# Designing a nanobody against a DUF538 family protein

The target is a DUF538 family protein from Pentapetalae, possibly a single domain of it: MQKPLPELLKDYDLAVGIFPRDATNYEFNEETGKLTVYIPSICEVGYKDSSVLRFSTTVTGYLEKGKLADIDGMKTKVMIWVKVSCISADGGKLHFTAGMKKNQE

The starting nanobody, numbered sequentially along its chain: EVQLVESGGGLVQPGGSLRLSCAASGRLDGIFTTGWYRQAPGKGRELVAGINVSDGTTGYADSVKGRFTISRDNAKNTLYLQMNSLRPEDTAVYYCAFYKQVEGYGFFNFKDYWGQGTLVTVSS

All structures and effects described here are a model's predictions, plausible but untested by experiment.

## Round 1: Ser54 to Leu

Ser54 to Leu is worth a look, because it leaves predicted binding essentially unchanged. This CDR2 serine only grazes the target's Ala98 and Gly99, whereas leucine settles against Gly99 and Met100. Meanwhile the binder's Thr33 loses its hold on target Val78, and its Phe32 leaves target Phe96. Gains and losses may cancel, and the starting design remains the running best.

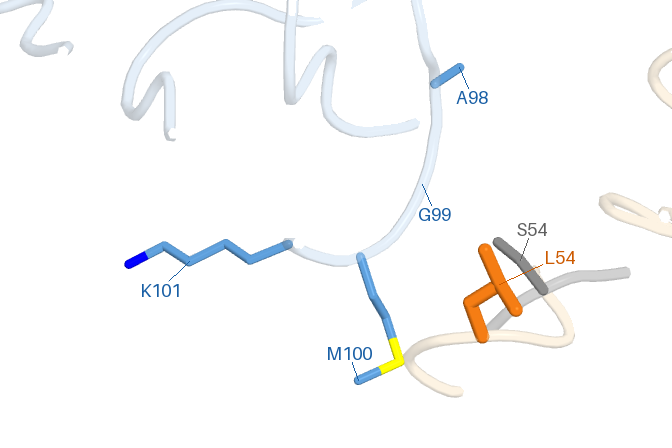
Ser54 to Leu near target Ala98, Gly99 and Met100, with the old side chain gray, the new one orange and target residues blue. The close-ups each come from a single predicted structure, whose polar contacts are dashed; the text goes by what most predictions agree on, which may be fewer bonds.

## Round 2: Phe108 to Tyr

Relative to the running best, Phe108 to Tyr seems to leave modelled complex formation unaffected. In CDR3, the phenylalanine lies against the target's Ser51, Leu53 and Phe96, and its backbone hydrogen-bonds to Asp49. Tyrosine trades all of this for contact with target Val78, suggesting that the loop has more than one comparable arrangement at this stage. Phe108 stays.

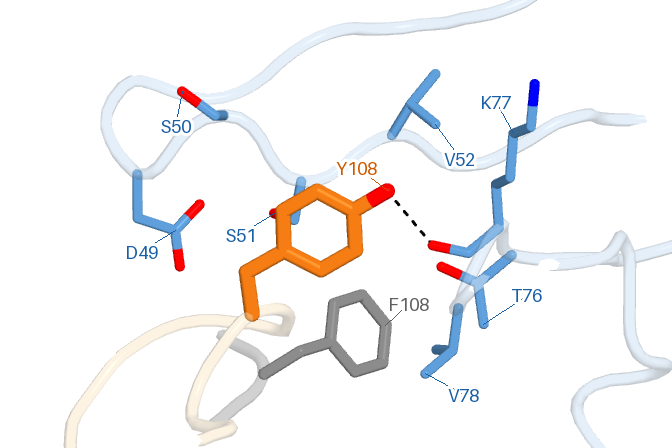
Phe108 to Tyr, with target Asp49, Ser51, Thr76 and Val78.

## Round 3: Ser54 to Val

Ser54 to Val makes the nanobody an equivalent binder, by prediction. Like leucine, valine reaches the target's Gly99 and Met100. The binder's Gln101 gains a hydrogen bond to the backbone of target Phe96, but its Phe32 and Phe110 leave that residue, and its Thr33 loses a hydrogen bond to target Val78. Extra hydrophobic bulk here apparently buys nothing overall, so serine stays.

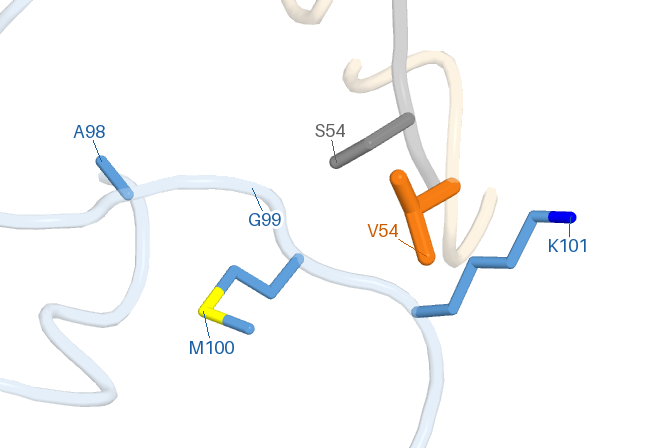
Ser54 to Val beside target Ala98, Gly99 and Met100.

## Round 4: Phe110 to Tyr

For Phe110 to Tyr, the predicted effect on binding is strongly favorable. This CDR3 ring originally touches the target's Val78 and Phe96; as tyrosine it keeps only Val78, and the whole nanobody shifts. CDR2 engages more closely, with Asn52 meeting target Ile80 and hydrogen-bonding to the Trp81 backbone, and Ser54 resting on target Gly99. In CDR1, Phe32 gives up target Phe96 and Thr33 gives up Val78.

The new hydroxyl has no evident partner on the target, so I would tentatively attribute the gain to the altered pose. This design becomes the running best.

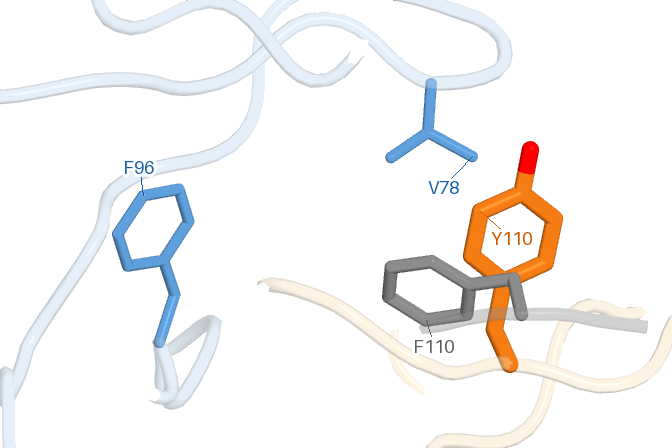
Phe110 to Tyr next to target Val78 and Phe96.

## Round 5: Gly106 to Val

With Gly106 to Val in place, predicted binding is weaker than for the running best. The CDR3 glycine hydrogen-bonds through its backbone to the target's His95. Valine retains a bond there and adds contact with Lys93, but the binder's neighboring Phe107 loses both target Tyr47 and its backbone pairing with Phe96. A side chain that branches so near the main chain may distort the loop. Glycine stays.

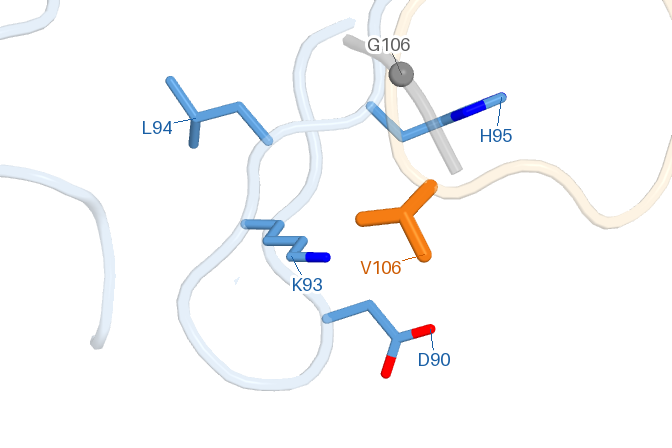
Gly106 to Val near target Lys93, Leu94 and His95, with the old binder laid onto the new pose.

## Round 6: Asn52 to Asp

Asn52 to Asp merits a look, because it improves predicted binding. The CDR2 asparagine touches the target's Ile80 and hydrogen-bonds to the Trp81 backbone. Aspartate sits further along that stretch, against Val82, and bonds to the Lys83 backbone; the binder's Thr33 also gains Val82. A carboxylate is a good acceptor for a backbone NH, which may explain the preference, and no salt bridge to the lysine appears. Asp52 joins Tyr110 in the running best.

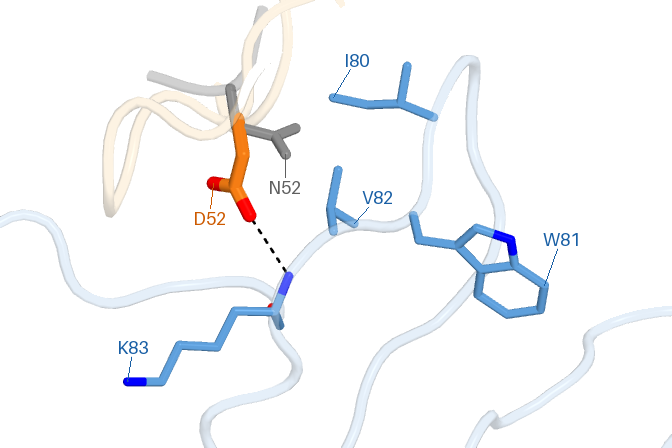
Asn52 to Asp along target Ile80, Trp81, Val82 and Lys83.

## Round 7: Gly104 to His

Relative to the running best, Gly104 to His seems to disfavor complex formation in the model. The CDR3 glycine just brushes the target's His95, and the replacement gains a hydrogen bond to it through its own backbone. The contacts don't explain the decline, though the loop may need glycine's conformational freedom here. Gly104 stays.

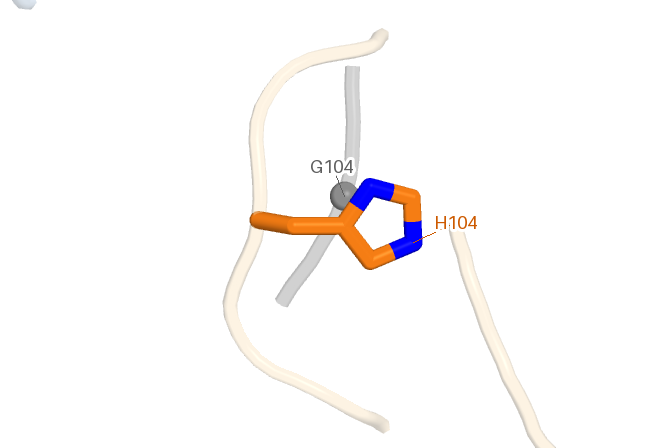
Gly104 to His, with no target residue close enough to be drawn.

## Round 8: Gly59 to Asn

Gly59 to Asn is predicted to make the nanobody neither a better nor a poorer binder. At this CDR2 position glycine hardly reaches the target's Ile80, while asparagine lies against it, and the binder's Thr33 picks up target Met79. There is evidently room, but a polar amide probably gains little from an aliphatic neighbor. The replacement is not kept.

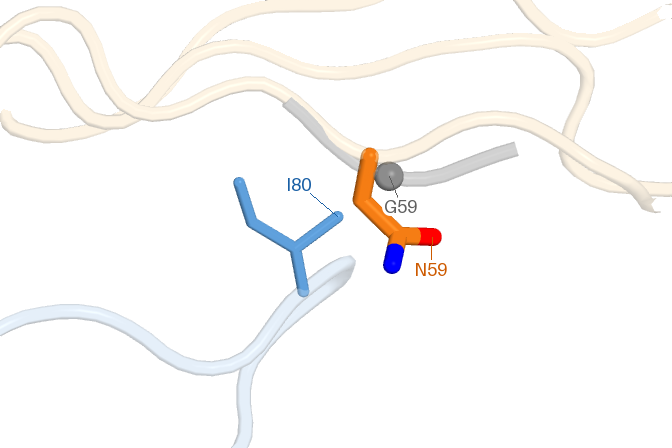
Gly59 to Asn beside target Ile80.

## Round 9: Gly106 to Lys

For Gly106 to Lys, the model finds no appreciable effect on binding. Lysine preserves the backbone hydrogen bond to the target's His95 and adds no contact of its own. Position 106 can therefore accommodate a long side chain, suggesting that valine's difficulty was shape more than size. The running best keeps glycine.

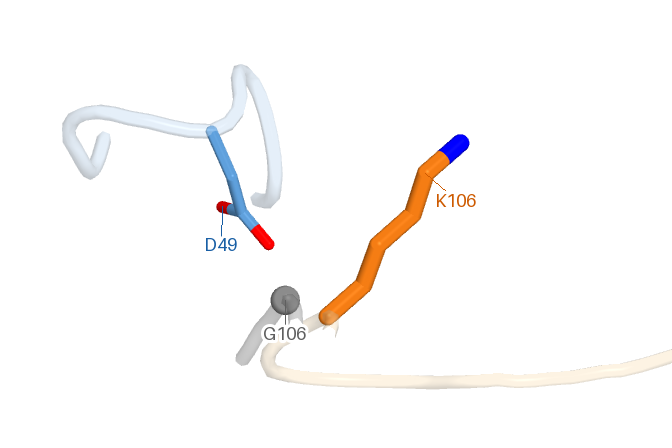
Gly106 to Lys, with target Asp49.

## Round 10: Phe32 to Asp

With Phe32 to Asp in place, predicted binding is far weaker than for the running best. The CDR1 phenylalanine covers a hydrophobic patch formed by the target's Val78, Val82 and Ala98. With aspartate, the model cannot place the nanobody reliably, so there are no new contacts to interpret. Removing the ring and offering a charge to that nonpolar surface probably costs the binder an anchor. Phe32 stays.

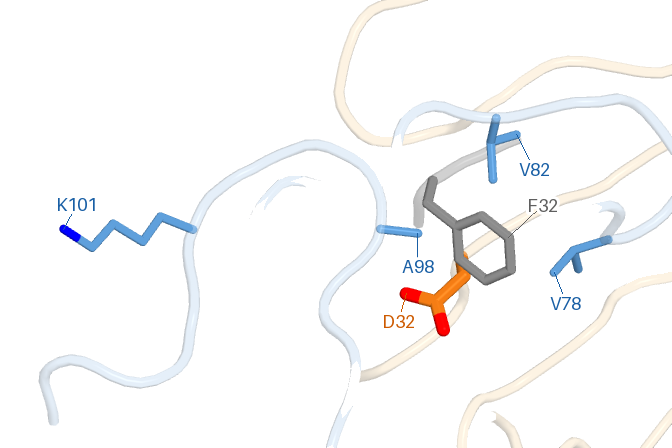
Phe32 to Asp, with target Val78, Val82, Ala98 and Lys101.

## Round 11: Gly106 to Asn

Gly106 to Asn is worth examining, because it doesn't move predicted binding. Asparagine keeps glycine's backbone hydrogen bond to the target's His95 and also touches Asp49, to no apparent benefit. Like lysine, and unlike valine, it is unbranched at the beta carbon and leaves the contacts of the binder's Phe107 intact. Glycine is retained.

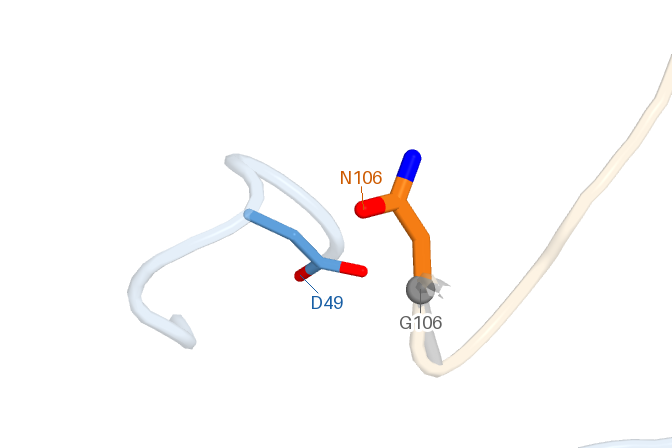
Gly106 to Asn near target Asp49.

## Round 12: Tyr99 to Val

Relative to the running best, Tyr99 to Val seems to leave computed complex formation unchanged. The CDR3 tyrosine spans the target's Val78 and Met79, while valine reaches only Val78. The backbone of the binder's Phe108 gains a hydrogen bond to target Asp49, perhaps compensating. An aromatic ring appears dispensable here, although Tyr99 stays in the running best.

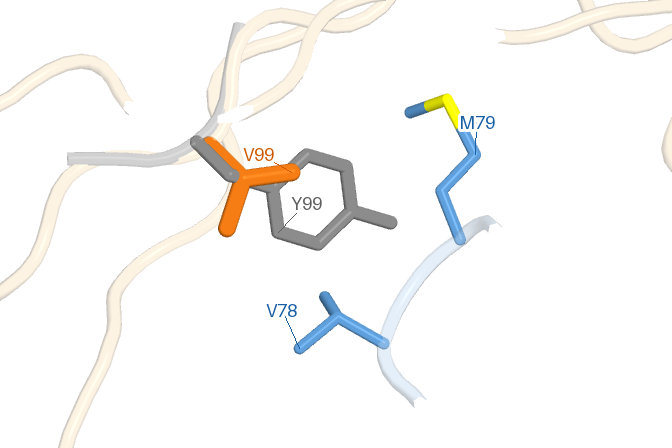
Tyr99 to Val against target Val78 and Met79.

## Round 13: Phe107 to Asn

Phe107 to Asn makes the nanobody a better binder in the model. The CDR3 phenylalanine lies against the target's Tyr47, Asp49 and Phe96, with its backbone hydrogen-bonded to Asp49 and to the Phe96 backbone. Asparagine preserves those bonds, exchanges Tyr47 for Leu94, and adds side-chain hydrogen bonds to Asp49 and Ser51.

An amide can satisfy polar groups that a phenyl ring only covers. That seems to outweigh the binder's Gln101 losing target Thr97 and its Gly106 losing the bond to target His95. Asn107 is carried forward with Tyr110 and Asp52.

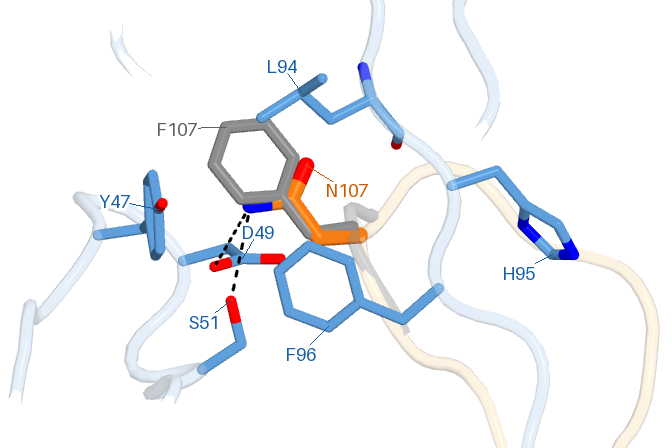
Phe107 to Asn among target Tyr47, Asp49, Ser51, Leu94 and Phe96.

## Round 14: Gly35 to Asp

For Gly35 to Asp, the predicted effect on binding is unfavorable. This CDR1 glycine sits at the fringe of the target's Met79. Aspartate only skims Met79 and Ile80, while the binder's Tyr99 loses Met79. Since Tyr99 to Val shed that contact without penalty, the likelier cost is an unpaired charge beside nonpolar side chains. Gly35 stays.

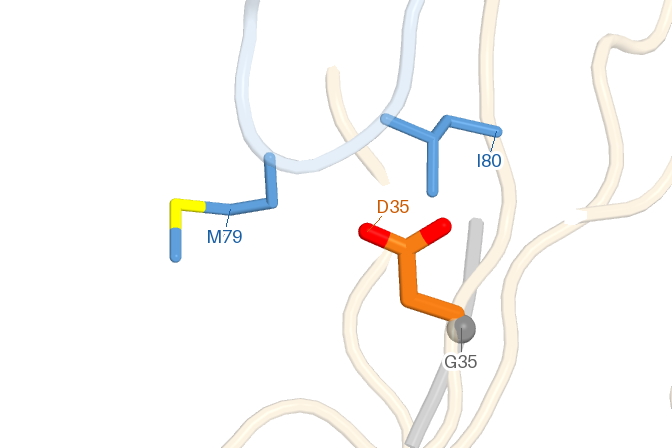
Gly35 to Asp near target Met79 and Ile80.

## Round 15: Asp52 to Trp

With Asp52 to Trp in place, binding is expected to be much weaker than for the running best. The hydrogen bond to the target's Lys83 backbone disappears, and the indole spreads from Val82 onto Val78 and Ala98, the patch that the binder's Phe32 occupied. The pose shifts: Phe32 loses target Val82 and Ala98, and Thr33 loses Val82.

Tryptophan appears to compete with the binder's own anchor, and a new bond from Asn107 to the target's Phe96 backbone does not make up for it. Asp52 stays.

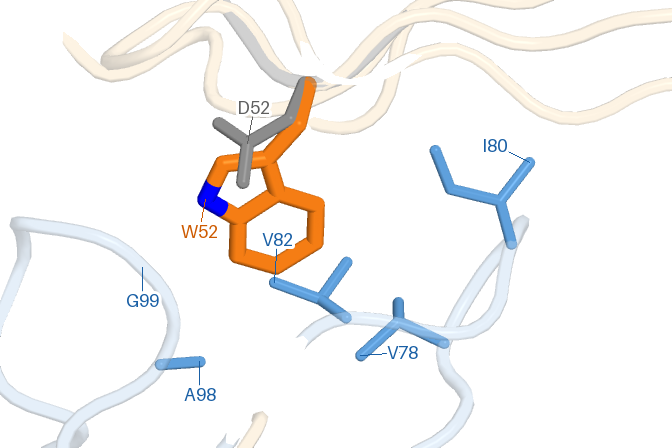
Asp52 to Trp near target Val78, Val82 and Ala98, with the old binder laid onto the new pose.

## Round 16: Tyr105 to Arg

Tyr105 to Arg deserves a look, because it leaves predicted binding about where it was. The CDR3 tyrosine hydrogen-bonds through its backbone to the target's Lys93. Arginine loses that bond and brings a positive charge near the lysine. One might expect a penalty, but such flexible side chains may be solvated well enough to soften the repulsion. Tyrosine is retained.

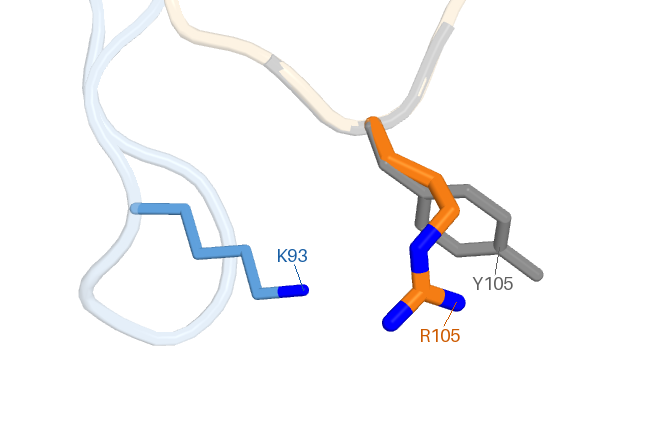
Tyr105 to Arg beside target Lys93.

## Round 17: Phe108 to Tyr

Relative to the running best, Phe108 to Tyr seems to strongly disfavor complex formation in the model. The phenylalanine now nestles among the target's Thr76, Val78, Phe96 and Ala98. Tyrosine touches the same residues, but the binder's adjacent Asn107 loses a hydrogen bond to target Asp49.

The same replacement was neutral in round 2, when the ring sat elsewhere and position 107 was still phenylalanine. In this largely nonpolar site the hydroxyl may be hard to accommodate without disturbing Asn107. Phe108 stays.

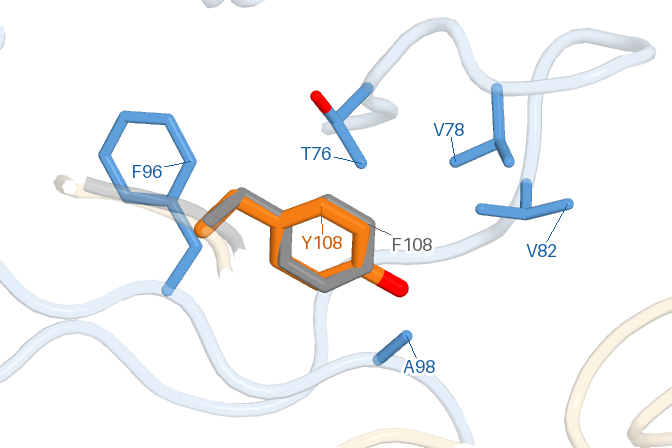
Phe108 to Tyr among target Thr76, Val78, Phe96 and Ala98.

## Round 18: Asn107 to Ser

Asn107 to Ser is predicted to make the nanobody a poorer binder. Serine keeps the backbone hydrogen bonds to the target's Asp49 and Phe96 but loses the side-chain bonds to Asp49 and Ser51. It bonds instead to the Leu94 backbone, and the binder's Gln101 regains target Thr97. Polarity alone seems insufficient, and the amide's reach probably matters. Asn107 stays.

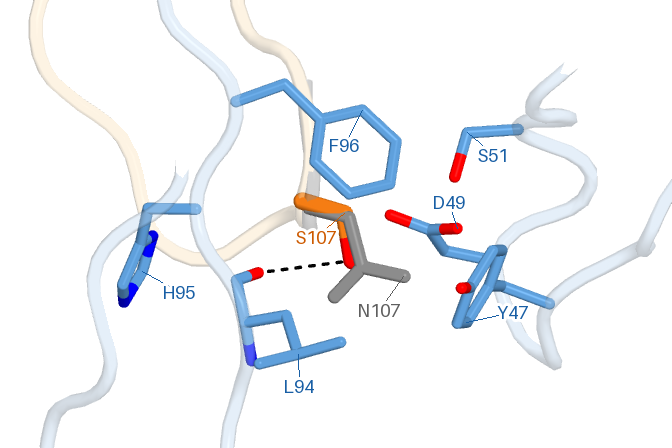
Asn107 to Ser among target Asp49, Ser51, Leu94 and Phe96.

## The best design

The best design comes from round 13 and combines Phe110 to Tyr, Asn52 to Asp and Phe107 to Asn. It is predicted to bind far better than the starting nanobody, with a confidently modelled interface.

Its sequence: EVQLVESGGGLVQPGGSLRLSCAASGRLDGIFTTGWYRQAPGKGRELVAGIDVSDGTTGYADSVKGRFTISRDNAKNTLYLQMNSLRPEDTAVYYCAFYKQVEGYGNFNYKDYWGQGTLVTVSS

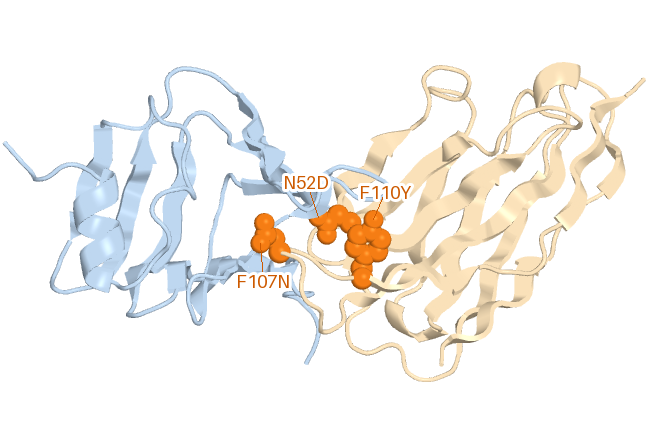
The final complex, with the target pale blue, the binder pale orange and side chains that differ from the start as orange spheres.

## What this target wants from a binder

The predictions favor a hydrophobic center around the target's Val78, Val82, Phe96 and Ala98, covered by phenylalanines at binder positions 32 and 108. Tyrosine is preferred to phenylalanine at binder position 110, apparently for the pose it supports. The binder's Thr33, Tyr99 and framework residues Tyr37 and Leu47 surround target Met79, although valine serves equally well at 99.

On either side, the predictions favor compact hydrogen-bonding residues. The binder's Asp52 engages the target's Lys83 backbone. Its Asn107 bonds to target Asp49 and Ser51 while pairing with the Phe96 backbone, and outperforms both phenylalanine and serine.

On the binder, the predictions argue against aspartate at 32 or 35, tryptophan at 52, histidine at 104, valine at 106, and tyrosine at 108 in the final arrangement. The replacements tried at 54, 59 and 105, along with lysine or asparagine at 106, are tolerated but bring no predicted gain, even where they add contacts.